A lone tryptophan lay among the aromatic and aliphatic side chains of a hydrophobic pocket on the target, a peptidylprolyl isomerase. Loops and a stretch of charged residues made up much of the surrounding site.

Target sequence: MTVPELEGLQIEVTGEGSGPETKRGDTIKVHYKGTLTNGKKFDSSYDRNEPLGFTVGSGQVIKGWDEGLLGMKVGEKRKLTIQPHLAYGNRAVGGVIPANSTLIFETELVKIN

Starting nanobody (VHH) sequence: EVQLVESGGGLVQPGGSLTLSCAASGFIKHFGYNAWYRQAPGKKRELVAGIDFFGNTEYADSVKGRFTISRDNAKNSVYLQMNSLRAEDTAVYYCAAWNVLFLEDSGDAYWGQGTLVTVSS

Structure prediction before any mutation:
Amino acid sequence: MTVPELEGLQIEVTGEGSGPETKRGDTIKVHYKGTLTNGKKFDSSYDRNEPLGFTVGSGQVIKGWDEGLLGMKVGEKRKLTIQPHLAYGNRAVGGVIPANSTLIFETELVKIN
Amino acid sequence: EVQLVESGGGLVQPGGSLTLSCAASGFIKHFGYNAWYRQAPGKKRELVAGIDFFGNTEYADSVKGRFTISRDNAKNSVYLQMNSLRAEDTAVYYCAAWNVLFLEDSGDAYWGQGTLVTVSS
């Protein structure tokens, strides 16, 4: 690992990409599938055929995403395992994500800027 | 694809009431933040009311005490109860919703097409 890992964030590269890497402040589009540790899916951009667009490293999204999607190349796929303190902590979200949930995201970087 | 559809707009006399509804259709998902905005002709779009994923609400000063935002997660719907309507409330009203991954309204939202509210005697 050439980038320091954040405690509570596990990053597994599951597919190679090419070109420039994401940096803090980049506007990126990411496809994802999010599951709980019991395998229950709580969201997927693939189901709506619409990647999520946001500015990475800026505090727009949960911390595990803001850190876990840096240094990523277009077409690259990552599995992120995110402990609660880098997600929603001890709070439940909308009846779909229980308090103190570890979240698993399968992600694909679609576009930078 | 997520679609937001507003309804309940119309013509109403000053002092009257309307209930606006916003239904999400297509693939069902839980939103982290929902809001109503409005835009009168020649003016910028302004926040009217918001409700976060914990159920905390916020309101523009101009509507406090008259409007109430609510959400029914089972119906995937958001409502705006508008009471004691005034001529200055005349506007197109839009509902907005943010992906649960966003911290409140910090990213891009899904927007509805708008519903016209006209307050006139």
């Amino acid at each position: 690992m050439t980038v320091p890992e954040l405690e509570g964030l596990q990053i597994e590269v599951t597919g190679e990409g090419s070109g420039p890497e994401t940096k803090r402040g980049d506007t990126i589009k990411v496809h994802y599938k999010g599951t709980l540790t019991n395998g229950k899916k709580f969201d997927s951009s693939y189901d709506r055929n619409e990647p999520l667009g946001f500015t990475v490293g800026s505090g727009q999204v949960i911390k595990g995403w803001d850190e876990g999607l840096l240094g990523m190349k277009v077409g690259e796929k990552r599995k992120l395992t995110i402990q609660p303190h880098l997600a929603y902590g001890n709070r439940a979200v909308g009846g779909v994500i229980p308090a103190n949930s570890t979240l698993i995201f399968e992600t694909e970087l679609v576009k930078i800027n | 694809e997520v679609q937001l559809v507003e309804s309940g707009g119309g013509l109403v006399q000053p002092g009257g009431s309307l209930t606006l509804s916003c239904a999400a259709s297509g693939f069902i998902k839980h939103f982290g933040y929902n809001a109503w905005y409005r835009q009168a002709p020649g003016k910028k779009r302004e926040l009217v009311a918001g409700i976060d994923f914990f159920g905390n609400t916020e309101y523009a000063d101009s509507v406090k005490g008259r409007f109430t935002i609510s959400r029914d997660n089972a119906k995937n719907s958001v409502y705006l109860q508008m009471n004691s309507l005034r001529a200055e409330d005349t506007a197109v009203y839009y509902c907005a919703a943010w992906n649960v991954l966003f911290l409140e309204d910090s990213g891009d939202a899904y927007w509805g097409q708008g519903t016209l509210v006209t307050v006139s005697s």

All structures were generated by a model, and every effect on binding was predicted from those interfaces rather than measured. Residues were numbered sequentially along each chain, not by an antibody scheme.

In the starting design, the binder's CDR3 placed L101 against that tryptophan, target W65, while CDR1 and CDR2 touched the surface around the pocket. Each mutant carried substitutions in the binder and was compared with the current lead, the best design up to that point.

## Mutant 1: N99S+L101F

Binder N99 hydrogen-bonded to target Y32 and rested on target L52. Binder L101 sat among target Y32, L52, I62, W65 and F105, with a main-chain hydrogen bond to I62. Predicted binding strength for N99S+L101F seemed lower than for the starting design, which remained the current lead.

The mutant could not be placed reliably on the target. Serine may have been too short to reach target Y32, or phenylalanine too bulky for the pocket, but the pair did not separate these possibilities.

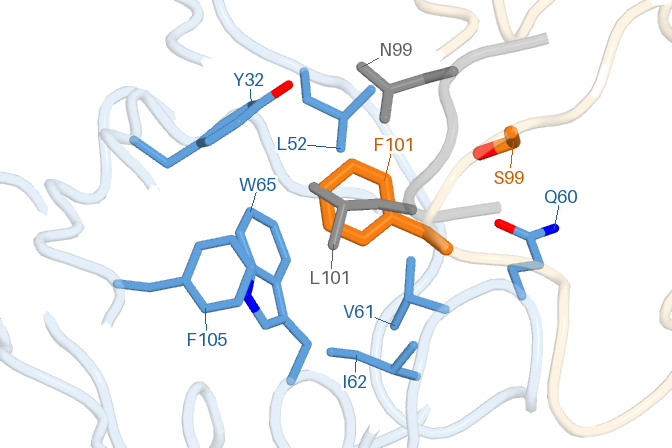
N99S+L101F near target Y32, L52, I62, W65 and F105, with old side chains in gray, new ones in orange and target residues in blue. These views use one predicted model apiece and draw its polar contacts as dashes; a bond that most other predictions lack is treated as absent in the text.

## Mutant 2: L101F

Here L101F stood alone, putting an aromatic ring in place of the leucine that touched target W65 and its neighbors. The predicted effect on binding was unfavorable, and the substitution was dropped.

No dependable pose emerged. Since both side chains are hydrophobic, the likely problem was shape: a broad, rigid ring may not fit a space that accepts branched leucine.

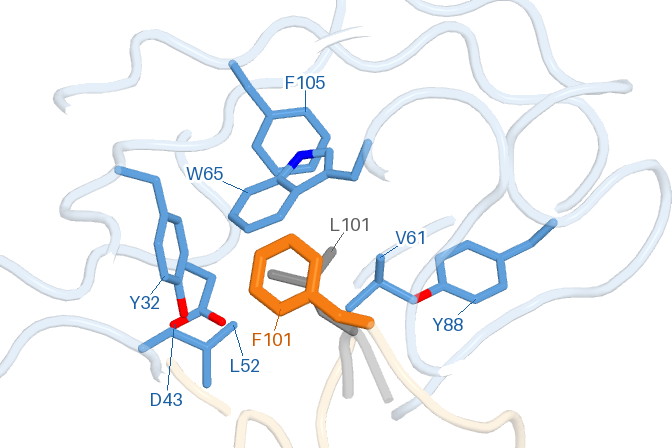
L101F among target Y32, L52, V61, W65, Y88 and F105.

## Mutant 3: L101G

L101G removed the same side chain from between target Y32, L52, I62, W65 and F105. Against the current lead, it likely lost on modelled binding, so leucine stayed.

The binding geometry was again uncertain. Glycine presumably left the pocket empty and loosened the loop. Taken with L101F, this suggested a need for a hydrophobic side chain of about leucine's size.

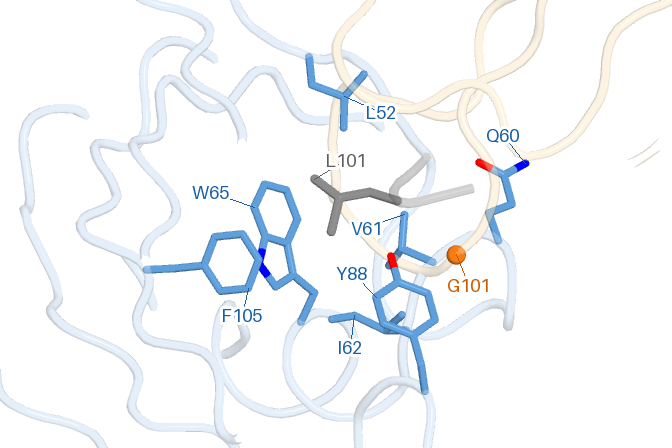
L101G laid onto the earlier design's pose, with target L52, I62, W65, Y88 and F105.

## Mutant 4: N99I

N99I replaced the binder amide that bonded to target Y32 and touched target L52 with a nonpolar side chain of similar size. Judged against the current lead, it conferred diminished predicted binding and was not kept.

The model gave no trustworthy contacts. Isoleucine's side chain cannot form a hydrogen bond, so losing the link to the tyrosine hydroxyl was a plausible cause.

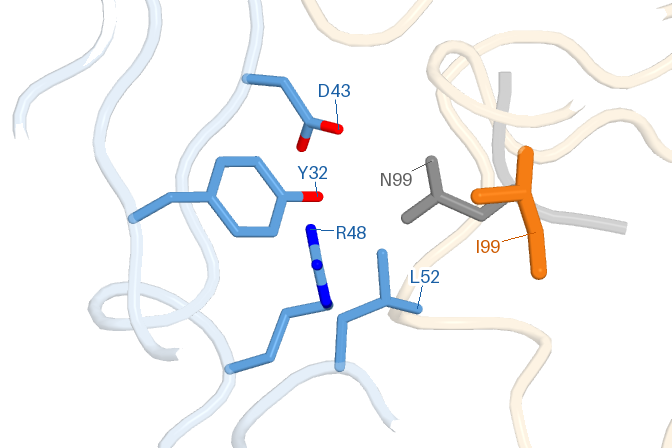
N99I beside target Y32, D43, R48 and L52.

## Mutant 5: H30S+L103R

Binder H30, in CDR1, touched target V96. Binder L103, in CDR3, lay across target Q60, V61 and I62 and paired its backbone with that of Q60. Computed binding strength for H30S+L103R seemed lower than for the current lead, and neither substitution went forward.

The pose was unresolved. A charged arginine may have suited the nonpolar surface of target V61 and I62 poorly, although the loss of the histidine could also have contributed.

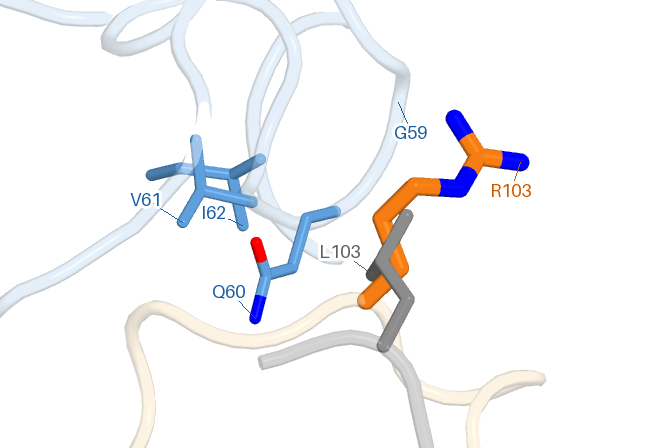
L103R alongside target G59, Q60, V61 and I62.

## Mutant 6: F54Y

F54Y added a hydroxyl to a binder CDR2 ring that leaned on target R91. The predicted effect was favorable, and this mutant became the current lead.

The nanobody shifted on the target. Its Y54 lay against target K41, D43 and D47, hydrogen-bonding to D47 and the backbone of S44. Binder F53 moved from target V93 to D47, and binder Y33 met target G94. Binder H30 left target V96 and bonded through its backbone to target R48, which binder F27 no longer touched. The hydroxyl probably let the ring settle on this polar patch, though the gain may have been spread across the rearranged interface.

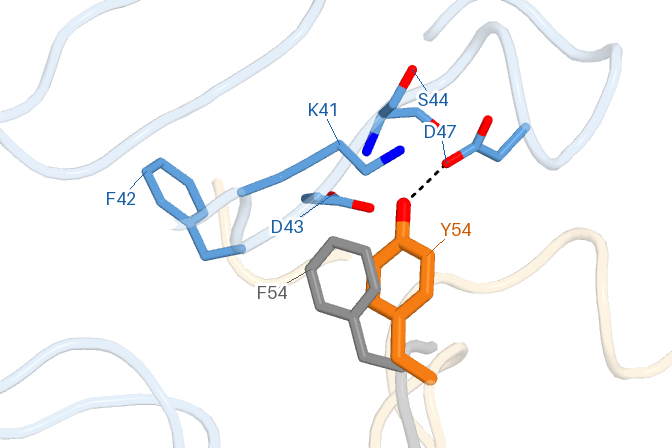
F54Y with target K41, F42, D43, S44 and D47, the old binder laid onto the new pose.

## Mutant 7: D108G

In the shifted pose, binder D108 in CDR3 touched and hydrogen-bonded to target Q60. Against the current lead, D108G likely tied on predicted binding, and aspartate was retained.

Glycine made no lasting contact, and the bond from binder H30 to target R48 also disappeared. These interactions apparently added little, as often happens when water can satisfy the same polar groups.

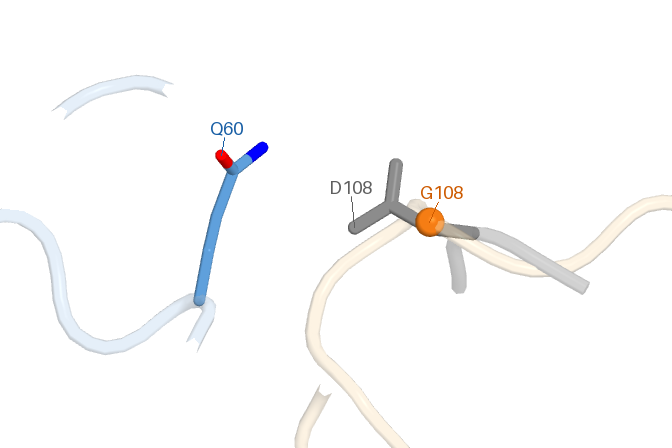
D108G next to target Q60.

## Mutant 8: F102Y

Binder F102, in CDR3, rested on target L52, Q60 and V61. Judged against the current lead, F102Y conferred essentially no change in computed binding and was not adopted.

Tyrosine kept those contacts and added a hydrogen bond to the backbone of target G53, while binder L101 lost its main-chain bond to target I62. The changes may have offset each other, or the new bond may only have repaid the cost of taking the hydroxyl out of water.

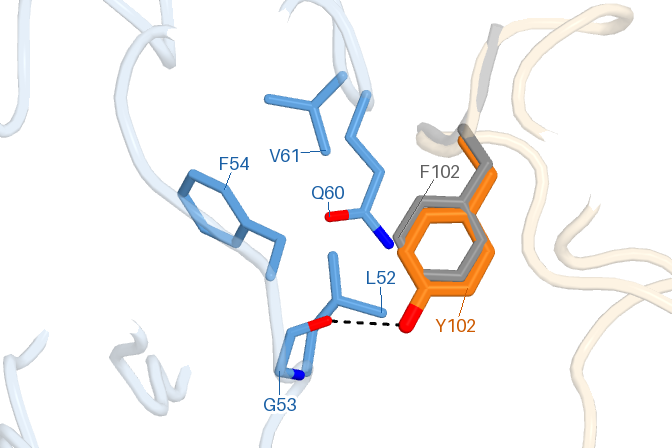
F102Y against target L52, G53, F54, Q60 and V61.

## Mutant 9: N99W

N99W put a large indole where the binder's asparagine contacted target Y32 and L52. Predicted binding strength seemed far lower than for the current lead, which stayed in place.

No reliable complex was obtained. Tryptophan probably could not reproduce the amide's hydrogen bond, and its bulk may also have kept CDR3 from seating in the pocket.

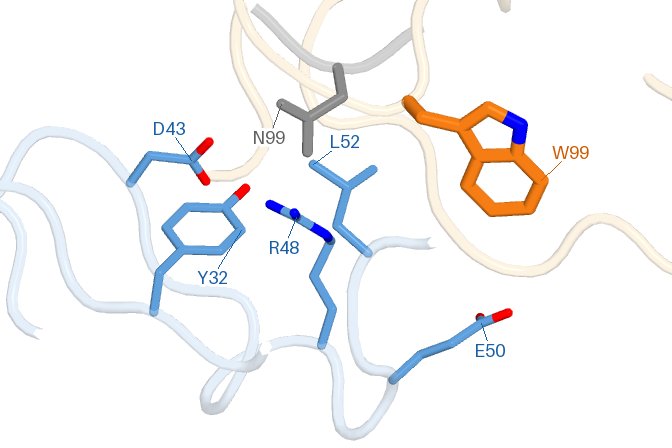
N99W near target Y32, D43, R48, E50 and L52.

## Mutant 10: D52N

Binder D52, in CDR2, only grazed target G94 and V96. D52N, which removed its charge while preserving its shape, was predicted to be favorable and joined F54Y in the current lead.

Asparagine made similarly faint contact with target F42, G94 and V96, so the contacts did not explain the gain. One possibility was that a neutral amide cost less than a carboxylate to shelter beside this uncharged surface.

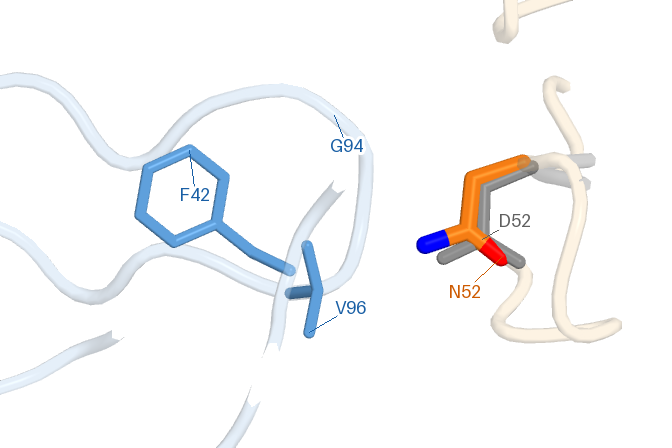
D52N facing target F42, G94 and V96.

## Mutant 11: G32N+V100L

Binder G32, in CDR1, scarcely reached target R48. Binder V100, in CDR3, touched target V93 and hydrogen-bonded through its backbone to target Y88. Against the current lead, G32N+V100L likely won on modelled binding, and both substitutions were carried forward.

The new N32 met target D43 and hydrogen-bonded to it, while L100 kept valine's contacts. Binder K29 gained contact with target E50, binder H30 moved from target R48 and E50 to L52, and binder E58 bonded to the backbone of target G94. A donor for the aspartate and a longer side chain against target V93 could each have helped, but neither was tested alone.

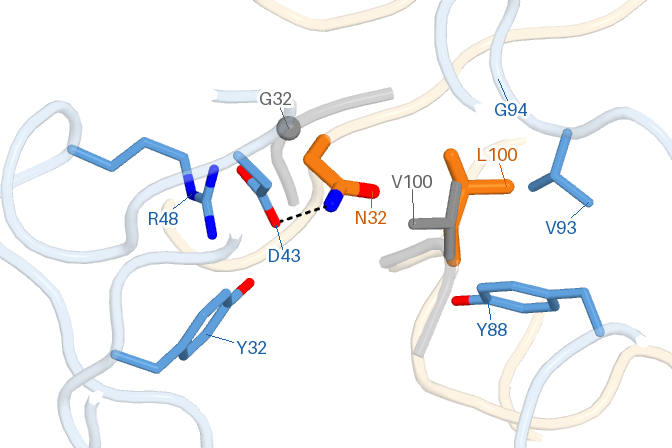
G32N+V100L with target Y32, D43, R48, Y88, V93 and G94.

## Mutant 12: F102Y+S106T

Binder F102 still covered target L52, Q60 and V61, and binder S106, also in CDR3, touched the same glutamine. Judged against the current lead, F102Y+S106T conferred no appreciable change in predicted binding, and the pair was set aside.

Tyrosine again bonded to the backbone of target G53, and threonine kept serine's contact. As in mutant 8, the extra hydrogen bond brought no evident benefit.

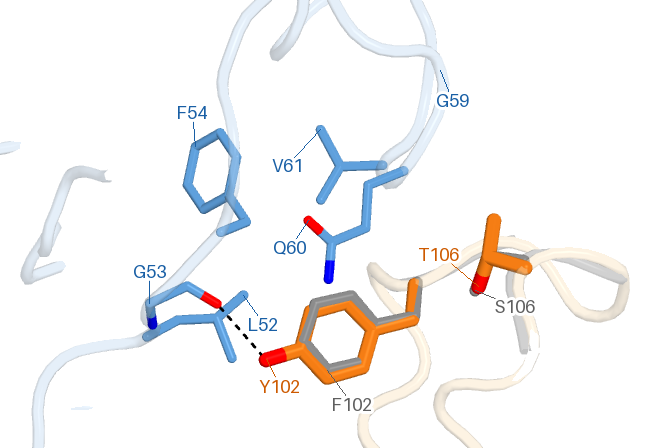
F102Y+S106T beside target L52, G53, Q60 and V61.

## Mutant 13: N99I

N99I was made again in the updated binder, where asparagine still bonded to target Y32 and touched target L52. Expected binding strength seemed lower than for the current lead, so asparagine stayed.

This time the contacts could be read: isoleucine kept target L52 but lost the bond to Y32. Binder K29, H30 and E58 gave up the contacts gained in mutant 11, with H30 returning to target R48 and E50, and binder F102 reached target F54. The result supported the inference that nonpolar contact could not replace a well-placed amide here.

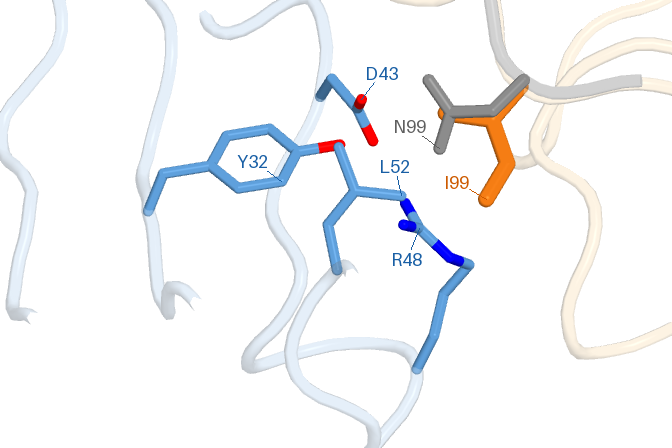
N99I with target Y32, D43, R48 and L52.

## Mutant 14: E104T

Binder E104, in CDR3, formed a salt bridge with target R91. The computed effect of E104T on binding was unfavorable, and glutamate was kept.

The short, neutral threonine found no stable partner. Binder E58 also lost its bond to target G94, while binder F102 gained contact with target F54. Loss of the charge pair was the simplest explanation.

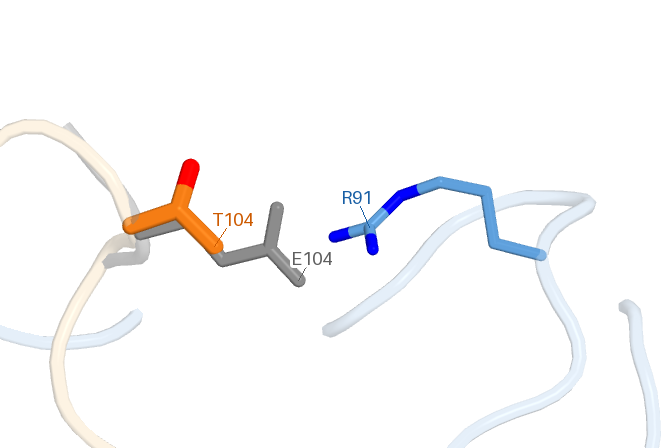
E104T opposite target R91.

## Mutant 15: K29Y

Binder K29, in CDR1, lay along target N49 and E50 and hydrogen-bonded to the backbone of N49. Against the current lead, K29Y likely tied on predicted binding and was not taken forward.

Tyrosine stayed on target E50 and bonded through its backbone to target R48. Binder F27, F102 and L103 picked up contacts with target E50, F54 and Q60, respectively. This part of the interface seemed to accept different arrangements of similar value.

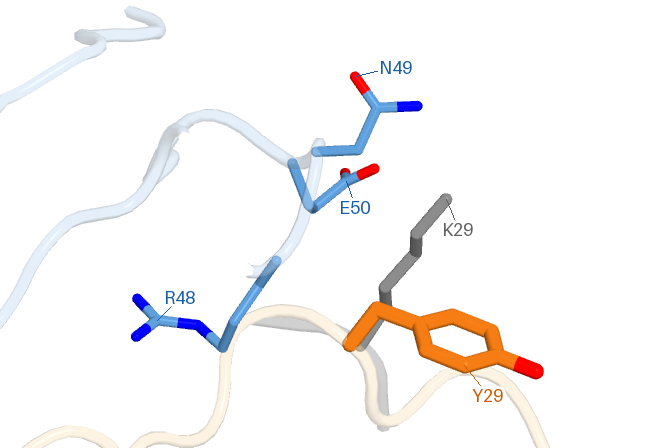
K29Y near target R48, N49 and E50.

## Mutant 16: F53E+F102L

Binder F53, in CDR2, rested on target D47 and R48, and binder F102 on target L52, Q60 and V61. Judged against the current lead, F53E+F102L conferred greatly diminished predicted binding and was discarded.

Glutamate formed a salt bridge with target R48 but also sat near the negative charge of target D43. Leucine no longer reached target V61. Binder E104 lost its salt bridge to target R91, although binder L100 and L103 gained contacts with target G94 and Q60, respectively. Charge repulsion and reduced hydrophobic coverage were both plausible causes, and their shares could not be separated.

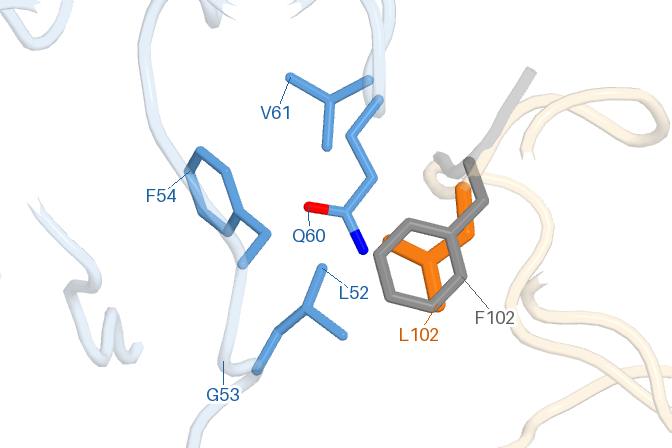
F102L against target L52, G53, F54, Q60 and V61.

## The final design

The best design overall was mutant 11, which carried G32N+D52N+F54Y+V100L relative to the start. It ranked far above the start in predicted binding, and its interface was modelled with confidence.

Final sequence: EVQLVESGGGLVQPGGSLTLSCAASGFIKHFNYNAWYRQAPGKKRELVAGINFYGNTEYADSVKGRFTISRDNAKNSVYLQMNSLRAEDTAVYYCAAWNLLFLEDSGDAYWGQGTLVTVSS

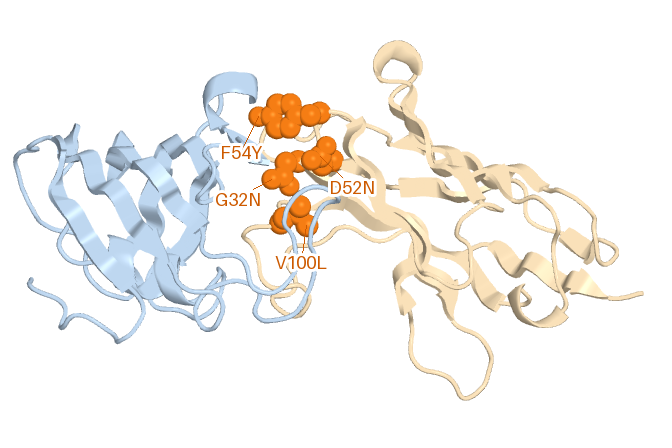
The whole final complex, with the target in pale blue, the binder in pale orange and the side chains of G32N+D52N+F54Y+V100L as orange spheres.

## What the target wanted from a binder

The predictions favored a CDR3 with leucine at 101 in the pocket around target W65, asparagine at 99 bonded to target Y32, and glutamate at 104 paired with target R91. An aromatic ring at binder 102 and leucine at 103 covered the adjoining target L52, V61 and I62, though departures from those side-chain types were tested only in double mutants.

Around the pocket, the predictions favored neutral hydrogen-bonding groups on the binder: tyrosine at 54 for target S44 and D47, and asparagine at 52, which bonded to the backbone of target G94 in the final model. Asparagine at 32, facing target D43, and leucine at 100, on target V93, were favored as a pair. Binder positions 29, 106 and 108 tolerated the substitutions tried without gaining from them.

The models argued against emptying or overfilling the pocket at binder 101, placing a nonpolar or bulky residue at 99, and removing the charge at 104. More tentatively, they disfavored arginine at binder 103 and an acid at binder 53, close to target D43.